Designing an antibody Fv against a Stappiaceae cytoplasmic protein

The starting design is an antibody Fv that sits across a loop-rich face of a cytoplasmic protein from Stappiaceae. The structures here are models, and every effect on binding is a prediction drawn from them rather than a measurement.

Target sequence: MNPDAVVAAHKLSTRQRQRYQNDTQVGCFYCEAVFLAKEIEEWCNEIGEREVTAMCPRCGIDSVISIQEVAELGVSGEEFPKLLKAMSRRWFRQ

Starting design: VH: EVKLEESGGGLVQPGGSMKLSCAASGFELSEYLMDWVRQSPEKGLEWVAEIFIKARSYATNYAESVKGRFTISRDDSRSVVYLQMNNLKPEDTGIYYCTGKSNKYWGQGTTLTVSS VL: DIVLTQSPASLAVSLGQRATISCRASESLFLRGINKLNWFQQKAGQPPKFLIYAASNLQSGVPARFSGSGSGTDFSLIIHPVEEDDTAVYFCQQRANQSRTFGGGTKLEIK

Backbone model:
């Protein structure tokens, strides 16, 4: 997995609320679960903004990214699980 | 309604073994990261272990105090999480809670007493 | 490990007044714009109940008289006005690293 995509995708894991629609396909790079954005029940605050950052509905960590947004980084839908795994290693296992 | 029900606690001598079970209902266990938290008067609440879902190859993490002695596992087809505890020590005494969704789901706990 | 120190160890507050419970972390819990600090309530004979995530976000179903504040290393749980049902031990928990440490707890009694 391209290391530049791992770092760039990490920036997409905040302030997602206005960018997501109910049918947006998303995944968590902590637990590696994949689901639809409508399953997100909790949105945490960021400095200067209320309820903007998604919390994973399966593990509760603020580590959610979308397939559609990482496609702009050159990551296909079939590669998405690999990206989640690479991000999990980079940001949590170290 | 989400329910987590622990069982398998009891009295055990130091150096002994015990296996705890956590029966889950009201949600699809296979979709969730699950963990164990224990509580004692001396140490308070302590996170013990977690187990990931199939997508992450059922990976596990352990608190340093239990590494090498405890093994967390899951059987998603039976909706159960397990905690195998070996080489038990008096400091392992406490109430053991099965928890999920980053400690938002909790069982009622099962008590383990490690004493001679 | 990140050590969480709660104060006071116990307090008694008159019905209808304000209770303030402090949690101090040995290092910053602020990561990527989010304070990784949770609060739990535990009533006698029950498991802990989740109250607040990310320092200030109320869990669904938690009454608005509970609030959380603070950033970095210093955090507070505020209950105003206190009700008799609030008699419990309150714990903070950090999620900034894998050790997931809890505070030692603060016992709240209503006078």
């Amino acid at each position: 997995m391209n290391p530049d995509a791992v770092v760039a995708a990490h920036k997409l894991s905040t302030r997602q609320r206005q960018r997501y629609q109910n049918d947006t396909q998303v995944g968590c790079f902590y637990c590696e679960a994949v689901f639809l954005a409508k399953e997100i029940e909790e949105w945490c605050n960021e400095i200067g903004e209320r309820e903007v950052t998604a919390m994973c509905p399966r593990c509760g960590i603020d580590s959610v990214i979308s397939i559609q947004e990482v496609a702009e980084l050159g990551v296909s839908g079939e590669e998405f699980p690999k990206l989640l795994k690479a991000m999990s290693r980079r940001w949590f296992r170290q | 309604e989400v329910k987590l029900e622990e069982s398998g606690g009891g009295l055990v001598q130091p150096g002994g073994s015990m296996k705890l079970s956590c029966a889950a209902s009201g949600f699809e266990l296979s979709e969730y990261l699950m963990d164990w938290v224990r509580q004692s008067p001396e140490k308070g609440l302590e996170w013990v272990a977690e187990i990931f879902i199939k997508a992450r190859s059922y990976a596990t993490n352990y608190a340093e105090s239990v590494k090498g002695r405890f093994t967390i596992s899951r059987d998603d087809s039976r909706s159960v999480v397990y905690l195998q505890m070996n080489n038990l020590k008096p400091e392992d005494t406490g109430i053991y809670y099965c928890t999920g969704k980053s400690n938002k789901y909790w069982g009622q706990g099962t008590t383990l007493t490690v004493s001679s | 490990d990140i050590v969480l120190t709660q104060s006071p160890a116990s307090l008694a507050v008159s019905l209808g007044q304000r209770a303030t419970i402090s949690c101090r972390a040995s290092e910053s819990l602020f990561l990527r714009g989010i304070n990784k600090l949770n609060w739990f309530q535990q009533k006698a004979g029950q498991p802990p109940k989740f109250l607040i995530y990310a320092a200030s976000n109320l869990q669904s179903g938690v009454p608005a008289r509970f609030s959380g504040s603070g950033s970095g290393t210093d955090f507070s749980l505020i209950i105003h006005p206190v009700e008799e049902d609030d008699t419990a031990v309150y714990f903070c928990q950090q999620r900034a690293n894998q050790s997931r440490t809890f505070g030692g707890g603060t016992k709240l009694e209503i006078k």

Binder residues carry H: or L: for the heavy or light chain, and target residues have no prefix. Numbering is sequential along each chain, not by an antibody scheme. The heavy chain covers the target's Y30 to A33 and P57 to G60, and extends lysines toward E41 and E42. The light chain lies along E42 to I47 and reaches H10, S13 and D62. Each design is compared with the parent, the best design so far.

What happens with H:R56E/L:Y53V? In CDR-H2, H:R56 forms a salt bridge with E32 and hydrogen bonds to S88 and the Y30 backbone, close to the like-charged R93. Framework residue L:Y53 rests against E42 and C44. The design ranks far worse, and the model cannot place it reliably. A glutamate facing E32 and the loss of an aromatic ring are both plausible causes.

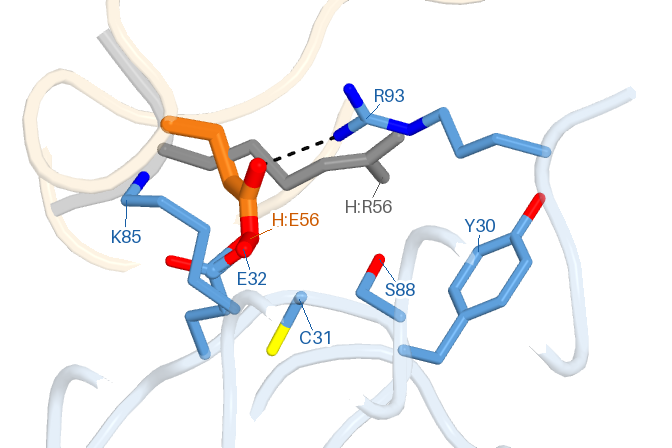
H:R56E near Y30, E32, S88 and R93, with the old side chain gray, the new one orange and target residues blue. In every panel, a dashed line is a polar contact in that particular model; the description keeps to bonds found in a majority of the models.

How does H:E50M/H:S102L/L:I34N fare? H:E50 hydrogen bonds to Y30, H:S102 in CDR-H3 touches G60, and L:I34 in CDR-L1 nestles among C44, E46, T53 and D62. This design scores below the parent. Leucine spreads over P57 to G60 and asparagine hydrogen bonds to D62, but methionine only grazes Y30 and H:L33 loses contact with that ring. The additions may not repay the looser packing elsewhere.

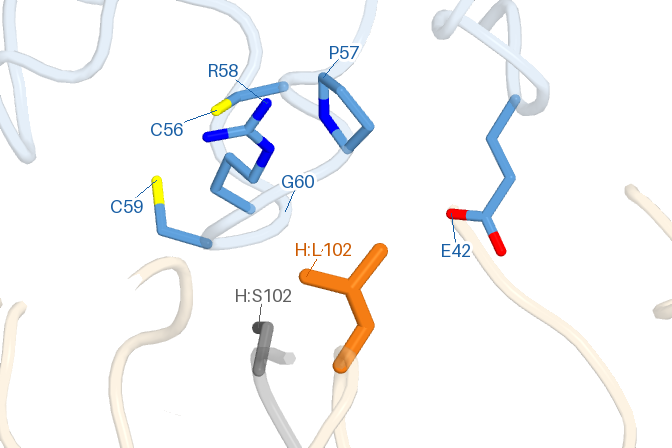
H:S102L beside P57, R58, C59 and G60.

What about H:Y32F/L:A54L/L:R100H? H:Y32 leans on R58, L:A54 just reaches C44, and L:R100 in CDR-L3 hydrogen bonds to Y30. The calculation disfavors the combination. Phenylalanine keeps the R58 contact and leucine meets C44 and M55, but the shorter histidine drops the bond to Y30. That loss, or L:I34 slipping away from C44 and T53, could be responsible.

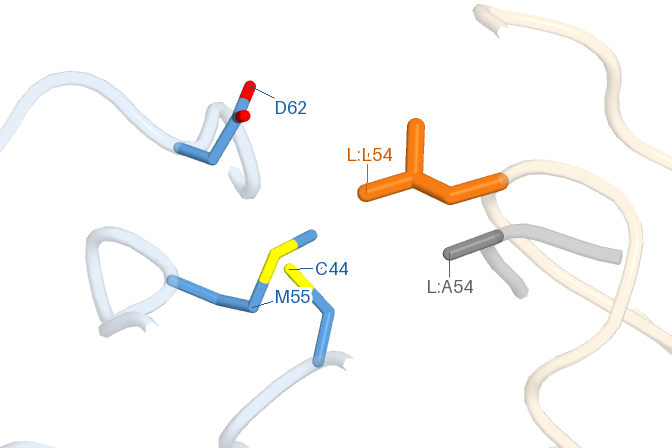
L:A54L with C44, M55 and D62.

Where does H:E31K/H:L33N/H:K101G lead? In CDR-H1, H:E31 touches R58 and H:L33 lies against Y30 and C59. H:K101 pairs with E41 and rests on P57. By the model, this design is less likely to bind. Positions 31 and 33 make backbone hydrogen bonds to R58, but the new lysine sets a positive charge beside that arginine. The leucine's contact with Y30 and the E41 salt bridge also disappear, so several costs are possible.

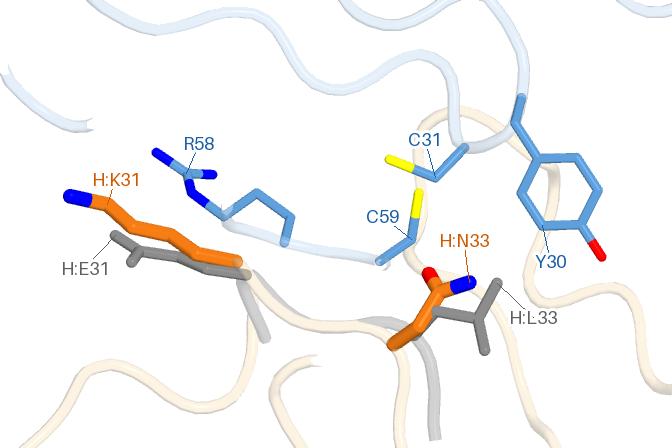
H:L33N and H:E31K near Y30, R58 and C59.

What if two of those swaps come with a different partner, in H:L33N/H:A55P/H:K101G? H:A55 sits against E32, while H:L33 and H:K101 start with the contacts just described. The result ranks worse than the parent. Proline stays on E32, and its backbone hydrogen bonds to K85. Both designs with H:L33N/H:K101G fall behind, which suggests the shared pair is costly without showing which member matters.

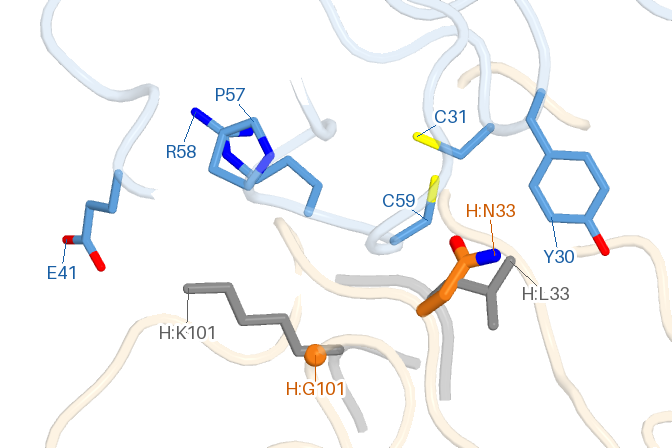
H:L33N and H:K101G with Y30, E41, P57, R58 and C59.

How does CDR-L1 respond to L:R32Y/L:G33L? L:R32 hydrogen bonds to H10, S13 and the D62 backbone, and forms a salt bridge with D62. L:G33 skims N45 to I47. The swaps are predicted to weaken binding greatly. Tyrosine keeps only a contact with H10, and leucine gains little. Lost polar bonds may contribute, as may replacing a glycine, which permits backbone shapes that other residues resist.

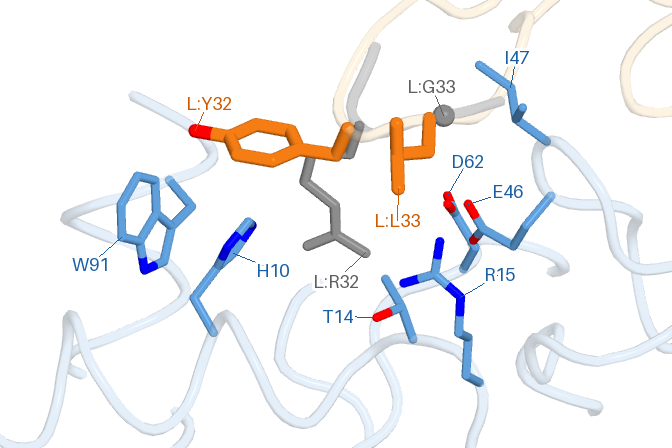
L:R32Y and L:G33L near H10, E46, I47 and D62.

What comes of H:S102I/L:I34R? The serine touches G60, and the isoleucine contacts C44, E46, T53 and D62. The design scores below the parent. The new isoleucine reaches C59 and I61, and arginine forms salt bridges with E46 and D62, while H:K104 no longer lies against E42. The contacts do not clearly explain the decline, though this is another setback involving a larger residue at H:102.

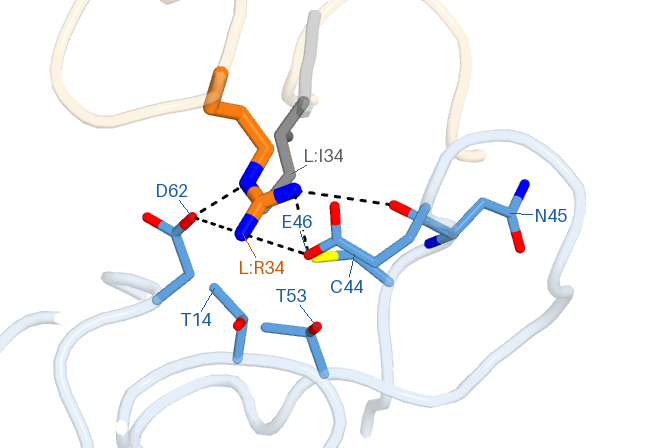
L:I34R among C44, E46, T53 and D62.

What does the single swap H:I53V do? This CDR-H2 isoleucine rests against A33, and valine is just one carbon smaller. The design ranks far worse. Valine loses A33 and only brushes C31. With nothing else swapped, the likely explanation is that this small hydrophobic contact depends on isoleucine's reach.

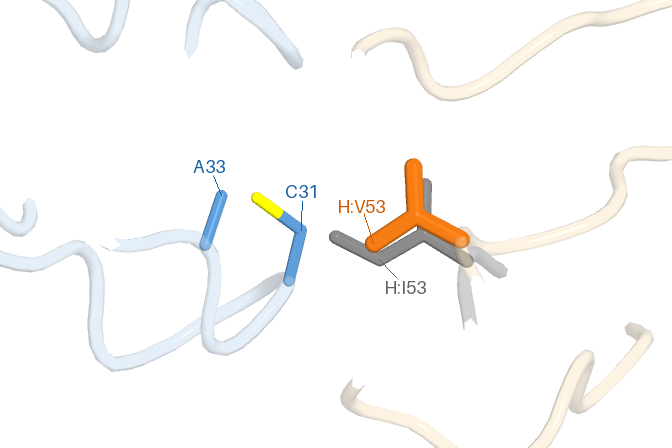
H:I53V beside C31 and A33.

How about L:N57Q? The CDR-L2 asparagine touches C44 and hydrogen bonds to both the side chain and backbone of N45. The design ranks about level with the parent, which is kept. Glutamine preserves those bonds and adds one to the W43 backbone, but L:S56 loses its bond to N45. Gain and loss may cancel.

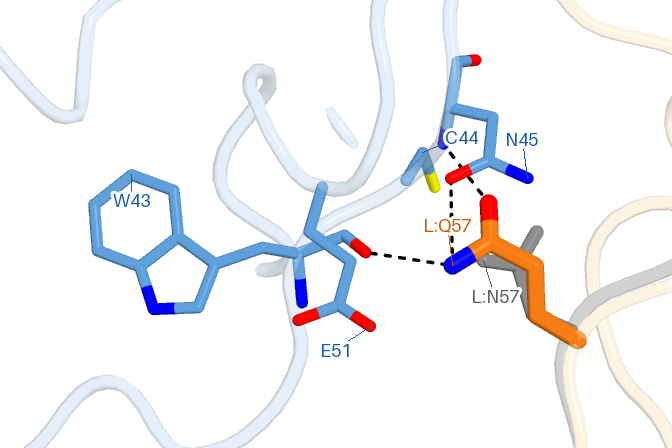
L:N57Q with W43, C44 and N45.

What follows from H:L33V/H:F52W/L:K36H? H:L33 contacts Y30 and C59, H:F52 lies against Y30 and C31, and L:K36 forms a salt bridge with D62. The calculation strongly disfavors this design and finds no dependable binding arrangement. Resizing both hydrophobic residues around Y30 could spoil the fit, and a mostly neutral histidine would be a poorer partner for D62.

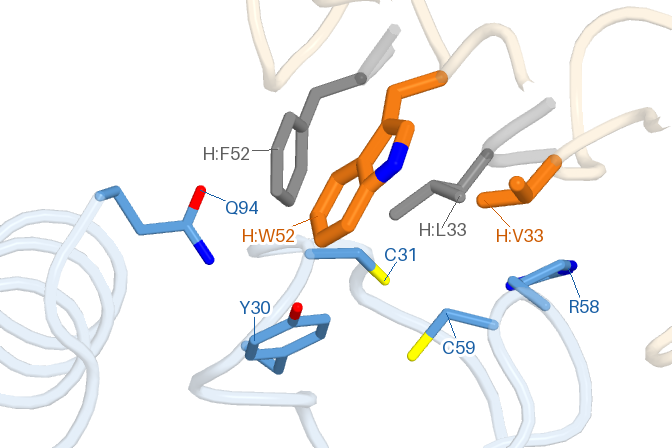
H:L33V and H:F52W near Y30, C31 and C59.

And H:F52H/H:A55P/H:K101R? The phenylalanine covers Y30 and C31, the alanine touches E32, and the lysine contacts E41 and P57. The model rates this design less likely to bind. Arginine pairs with both E41 and E42 and hydrogen bonds to the P57 backbone, and proline keeps E32. Histidine, however, loses C31, so a smaller, more polar ring may outweigh the added bonds.

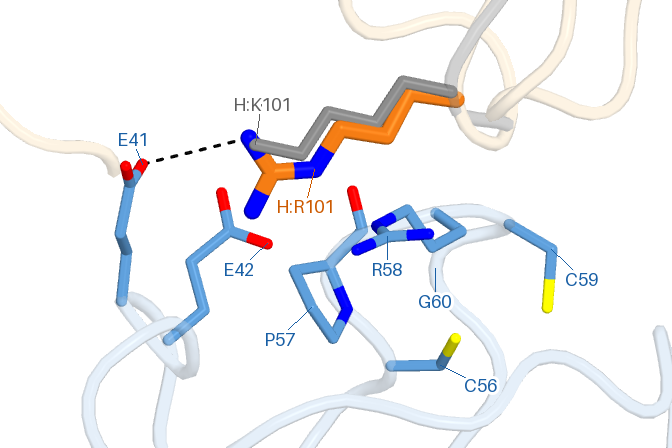
H:K101R with E41, E42 and P57.

What is the effect of H:R56K/L:R32E? H:R56 bonds to Y30, E32 and S88 while sitting near R93, and L:R32 links H10, S13 and D62. The pair is predicted to strengthen binding and becomes the parent. Lysine keeps the bonds to Y30, E32 and S88, touches C31 and avoids the close approach to R93. Glutamate retains only a hydrogen bond to H10. Reduced repulsion at R93 is a reasonable explanation, though neither swap is tested alone. Evidently the light-chain arginine's wider network can be spared here.

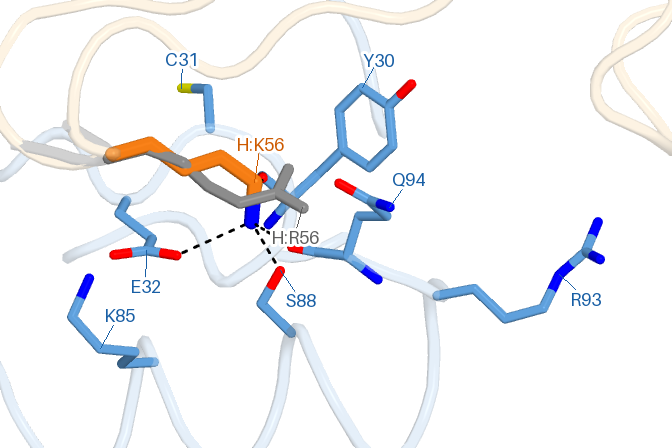
H:R56K among Y30, C31, E32, S88 and R93.

On this new parent, what does H:I53R do? It puts a long, charged side chain where isoleucine meets A33. The design scores far below the parent, and its placement on the target is uncertain. Taken with the valine result, this suggests the position needs a hydrophobic side chain of closely matched size.

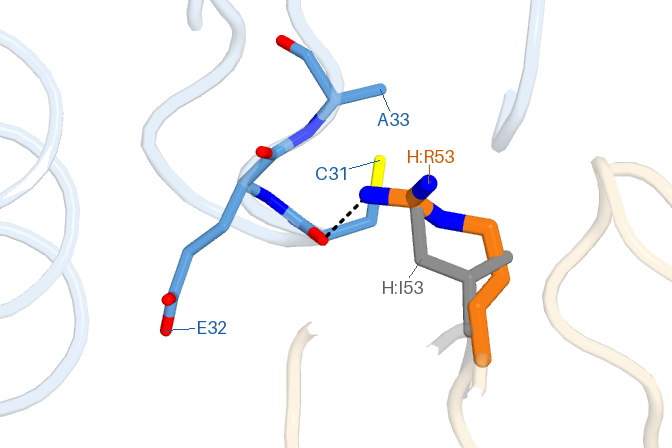
H:I53R near C31, E32 and A33.

How does H:F52K compare? Here lysine replaces the ring that lies against Y30 and C31. This design is strongly disfavored, with no trustworthy modeled complex. A flexible, charged chain probably cannot supply phenylalanine's flat, nonpolar surface. The designs containing histidine or tryptophan here also fell behind, though they included other swaps.

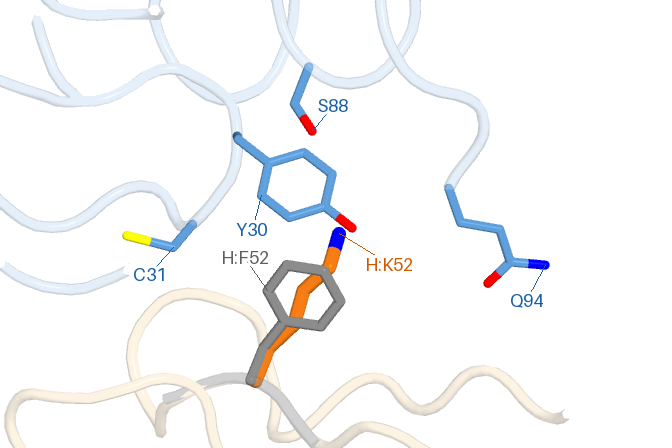
H:F52K, laid onto the parent's pose, with Y30, C31, S88 and Q94.

What happens with H:E50H alone? The glutamate, at the start of CDR-H2, hydrogen bonds to Y30. The swap is favored by the calculation and carried forward. Histidine hardly reaches Y30, but L:Q98 now lies against that ring and L:R100 bonds to the C59 backbone. Meanwhile H:L33, H:K101 and H:S102 loosen their contacts with Y30, P57 and G60, respectively. The benefit may be an indirect resettling around Y30. Simply removing the acid is no guarantee, since the design containing methionine here ranked worse.

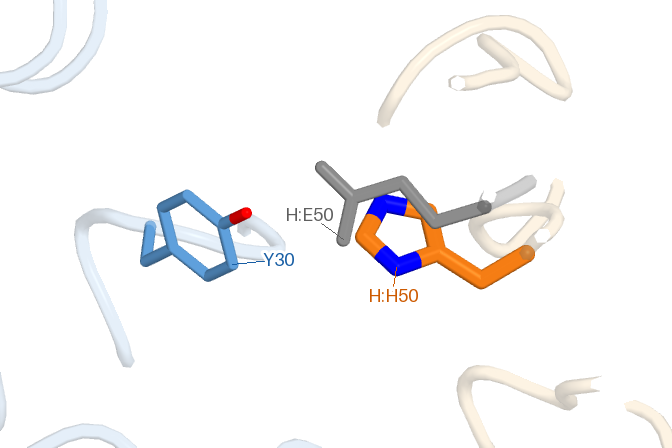
H:E50H beside Y30.

Where does L:G33R/L:N57H land? The glycine now just grazes E46, and the asparagine touches C44 and bonds to N45. The design ranks worse. Arginine reaches T14 and forms salt bridges with E46 and D62. Histidine keeps the bond to the N45 backbone but loses the one to its side chain, while L:S56 lets go of N45 and L:Y53 of C44. A weaker hold on this stretch, or the loss of glycine's flexibility, may outweigh the new charge pairs.

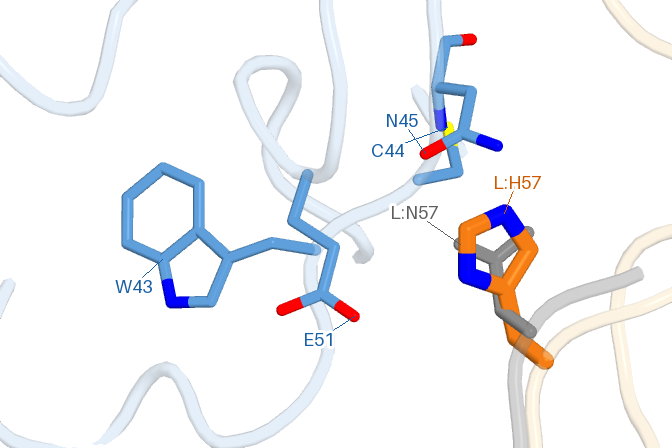
L:N57H with W43, C44 and N45.

What does H:S102G/L:E32R/L:I34V bring? In this parent, H:S102 only skims C59 and G60, L:E32 contacts H10, and L:I34 touches C44 and D62. The design scores above the parent and replaces it. The restored arginine hydrogen bonds to H10, S13 and the backbones of S13 and D62. Valine keeps C44, and glycine makes only faint contact. Elsewhere H:L33 returns to Y30 and H:K101 to P57, and L:R100 trades its C59 bond for one to Y30. Smaller side chains may let the loops settle, but their effect cannot be separated from the arginine's.

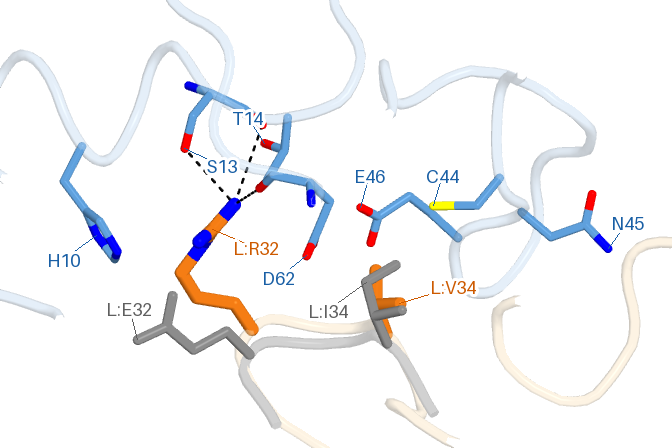
L:E32R and L:I34V near H10, S13, C44 and D62.

How does H:H50E/L:Q98I turn out? H:H50 lies at the edge of contact with Y30, while L:Q98 hydrogen bonds to Y30 and touches both it and Q94. The calculation sees little difference, so the parent stays. Glutamate recovers its bond to Y30 as isoleucine gives up glutamine's. One polar partner may stand in for the other, so the earlier advantage of histidine may depend on its neighbors.

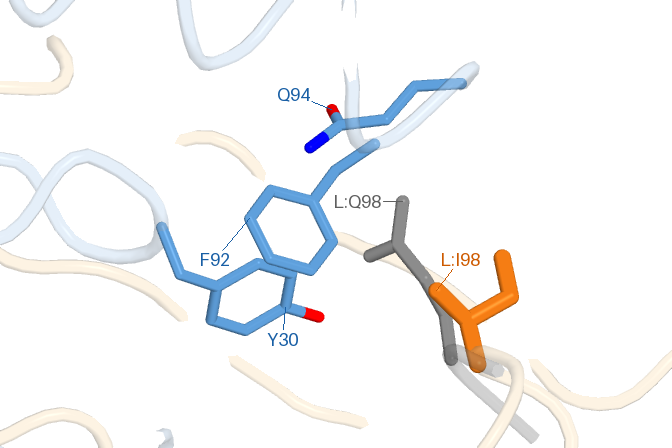
L:Q98I with Y30, F92 and Q94.

The best design overall carries H:E50H/H:R56K/H:S102G/L:I34V, with L:R32 back as it began. It ranks far better than the start, and its interface is predicted with confidence.

Final design: VH: EVKLEESGGGLVQPGGSMKLSCAASGFELSEYLMDWVRQSPEKGLEWVAHIFIKAKSYATNYAESVKGRFTISRDDSRSVVYLQMNNLKPEDTGIYYCTGKGNKYWGQGTTLTVSS VL: DIVLTQSPASLAVSLGQRATISCRASESLFLRGVNKLNWFQQKAGQPPKFLIYAASNLQSGVPARFSGSGSGTDFSLIIHPVEEDDTAVYFCQQRANQSRTFGGGTKLEIK

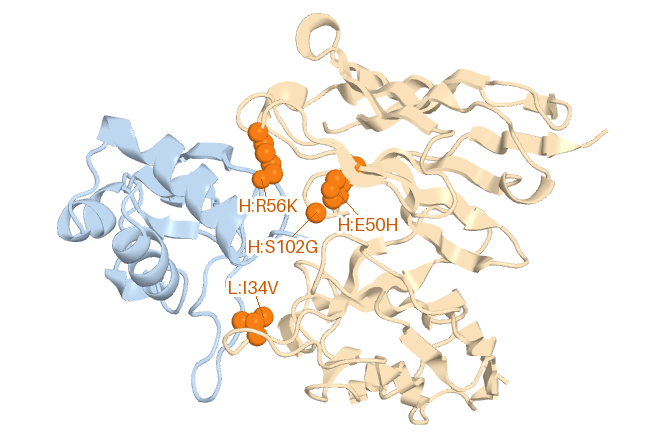
The final complex, with the target pale blue, the binder pale orange and side chains that differ from the start as orange spheres.

The predictions favor a closely fitted hydrophobic surface over the target's Y30 to A33. The clearest evidence, from single swaps, supports phenylalanine at H:52 and isoleucine at H:53. Leucine at H:33 completes this surface, L:Q98 and L:R100 supply hydrogen bonds to Y30, and histidine at H:50 is favored over glutamate when swapped alone.

Around that center, the best model matches the target's acids with positive side chains: H:K56 at E32, H:K101 and H:K104 at E41 and E42, and L:K36 at D62. H:E31 pairs with R58, and L:R32 bonds to H10 and S13. The W43 to N45 stretch takes the ring of L:Y53 and an amide at L:57, either asparagine or glutamine. Small residues appear to suit H:102, L:33 and L:34, although that evidence comes from combined swaps.

The predictions argue against shortening H:I53 or putting a positive charge at H:52 or H:53. More tentatively, they discourage like charges facing E32 or R58, and extra bulk or salt bridges gained at the expense of the existing fit.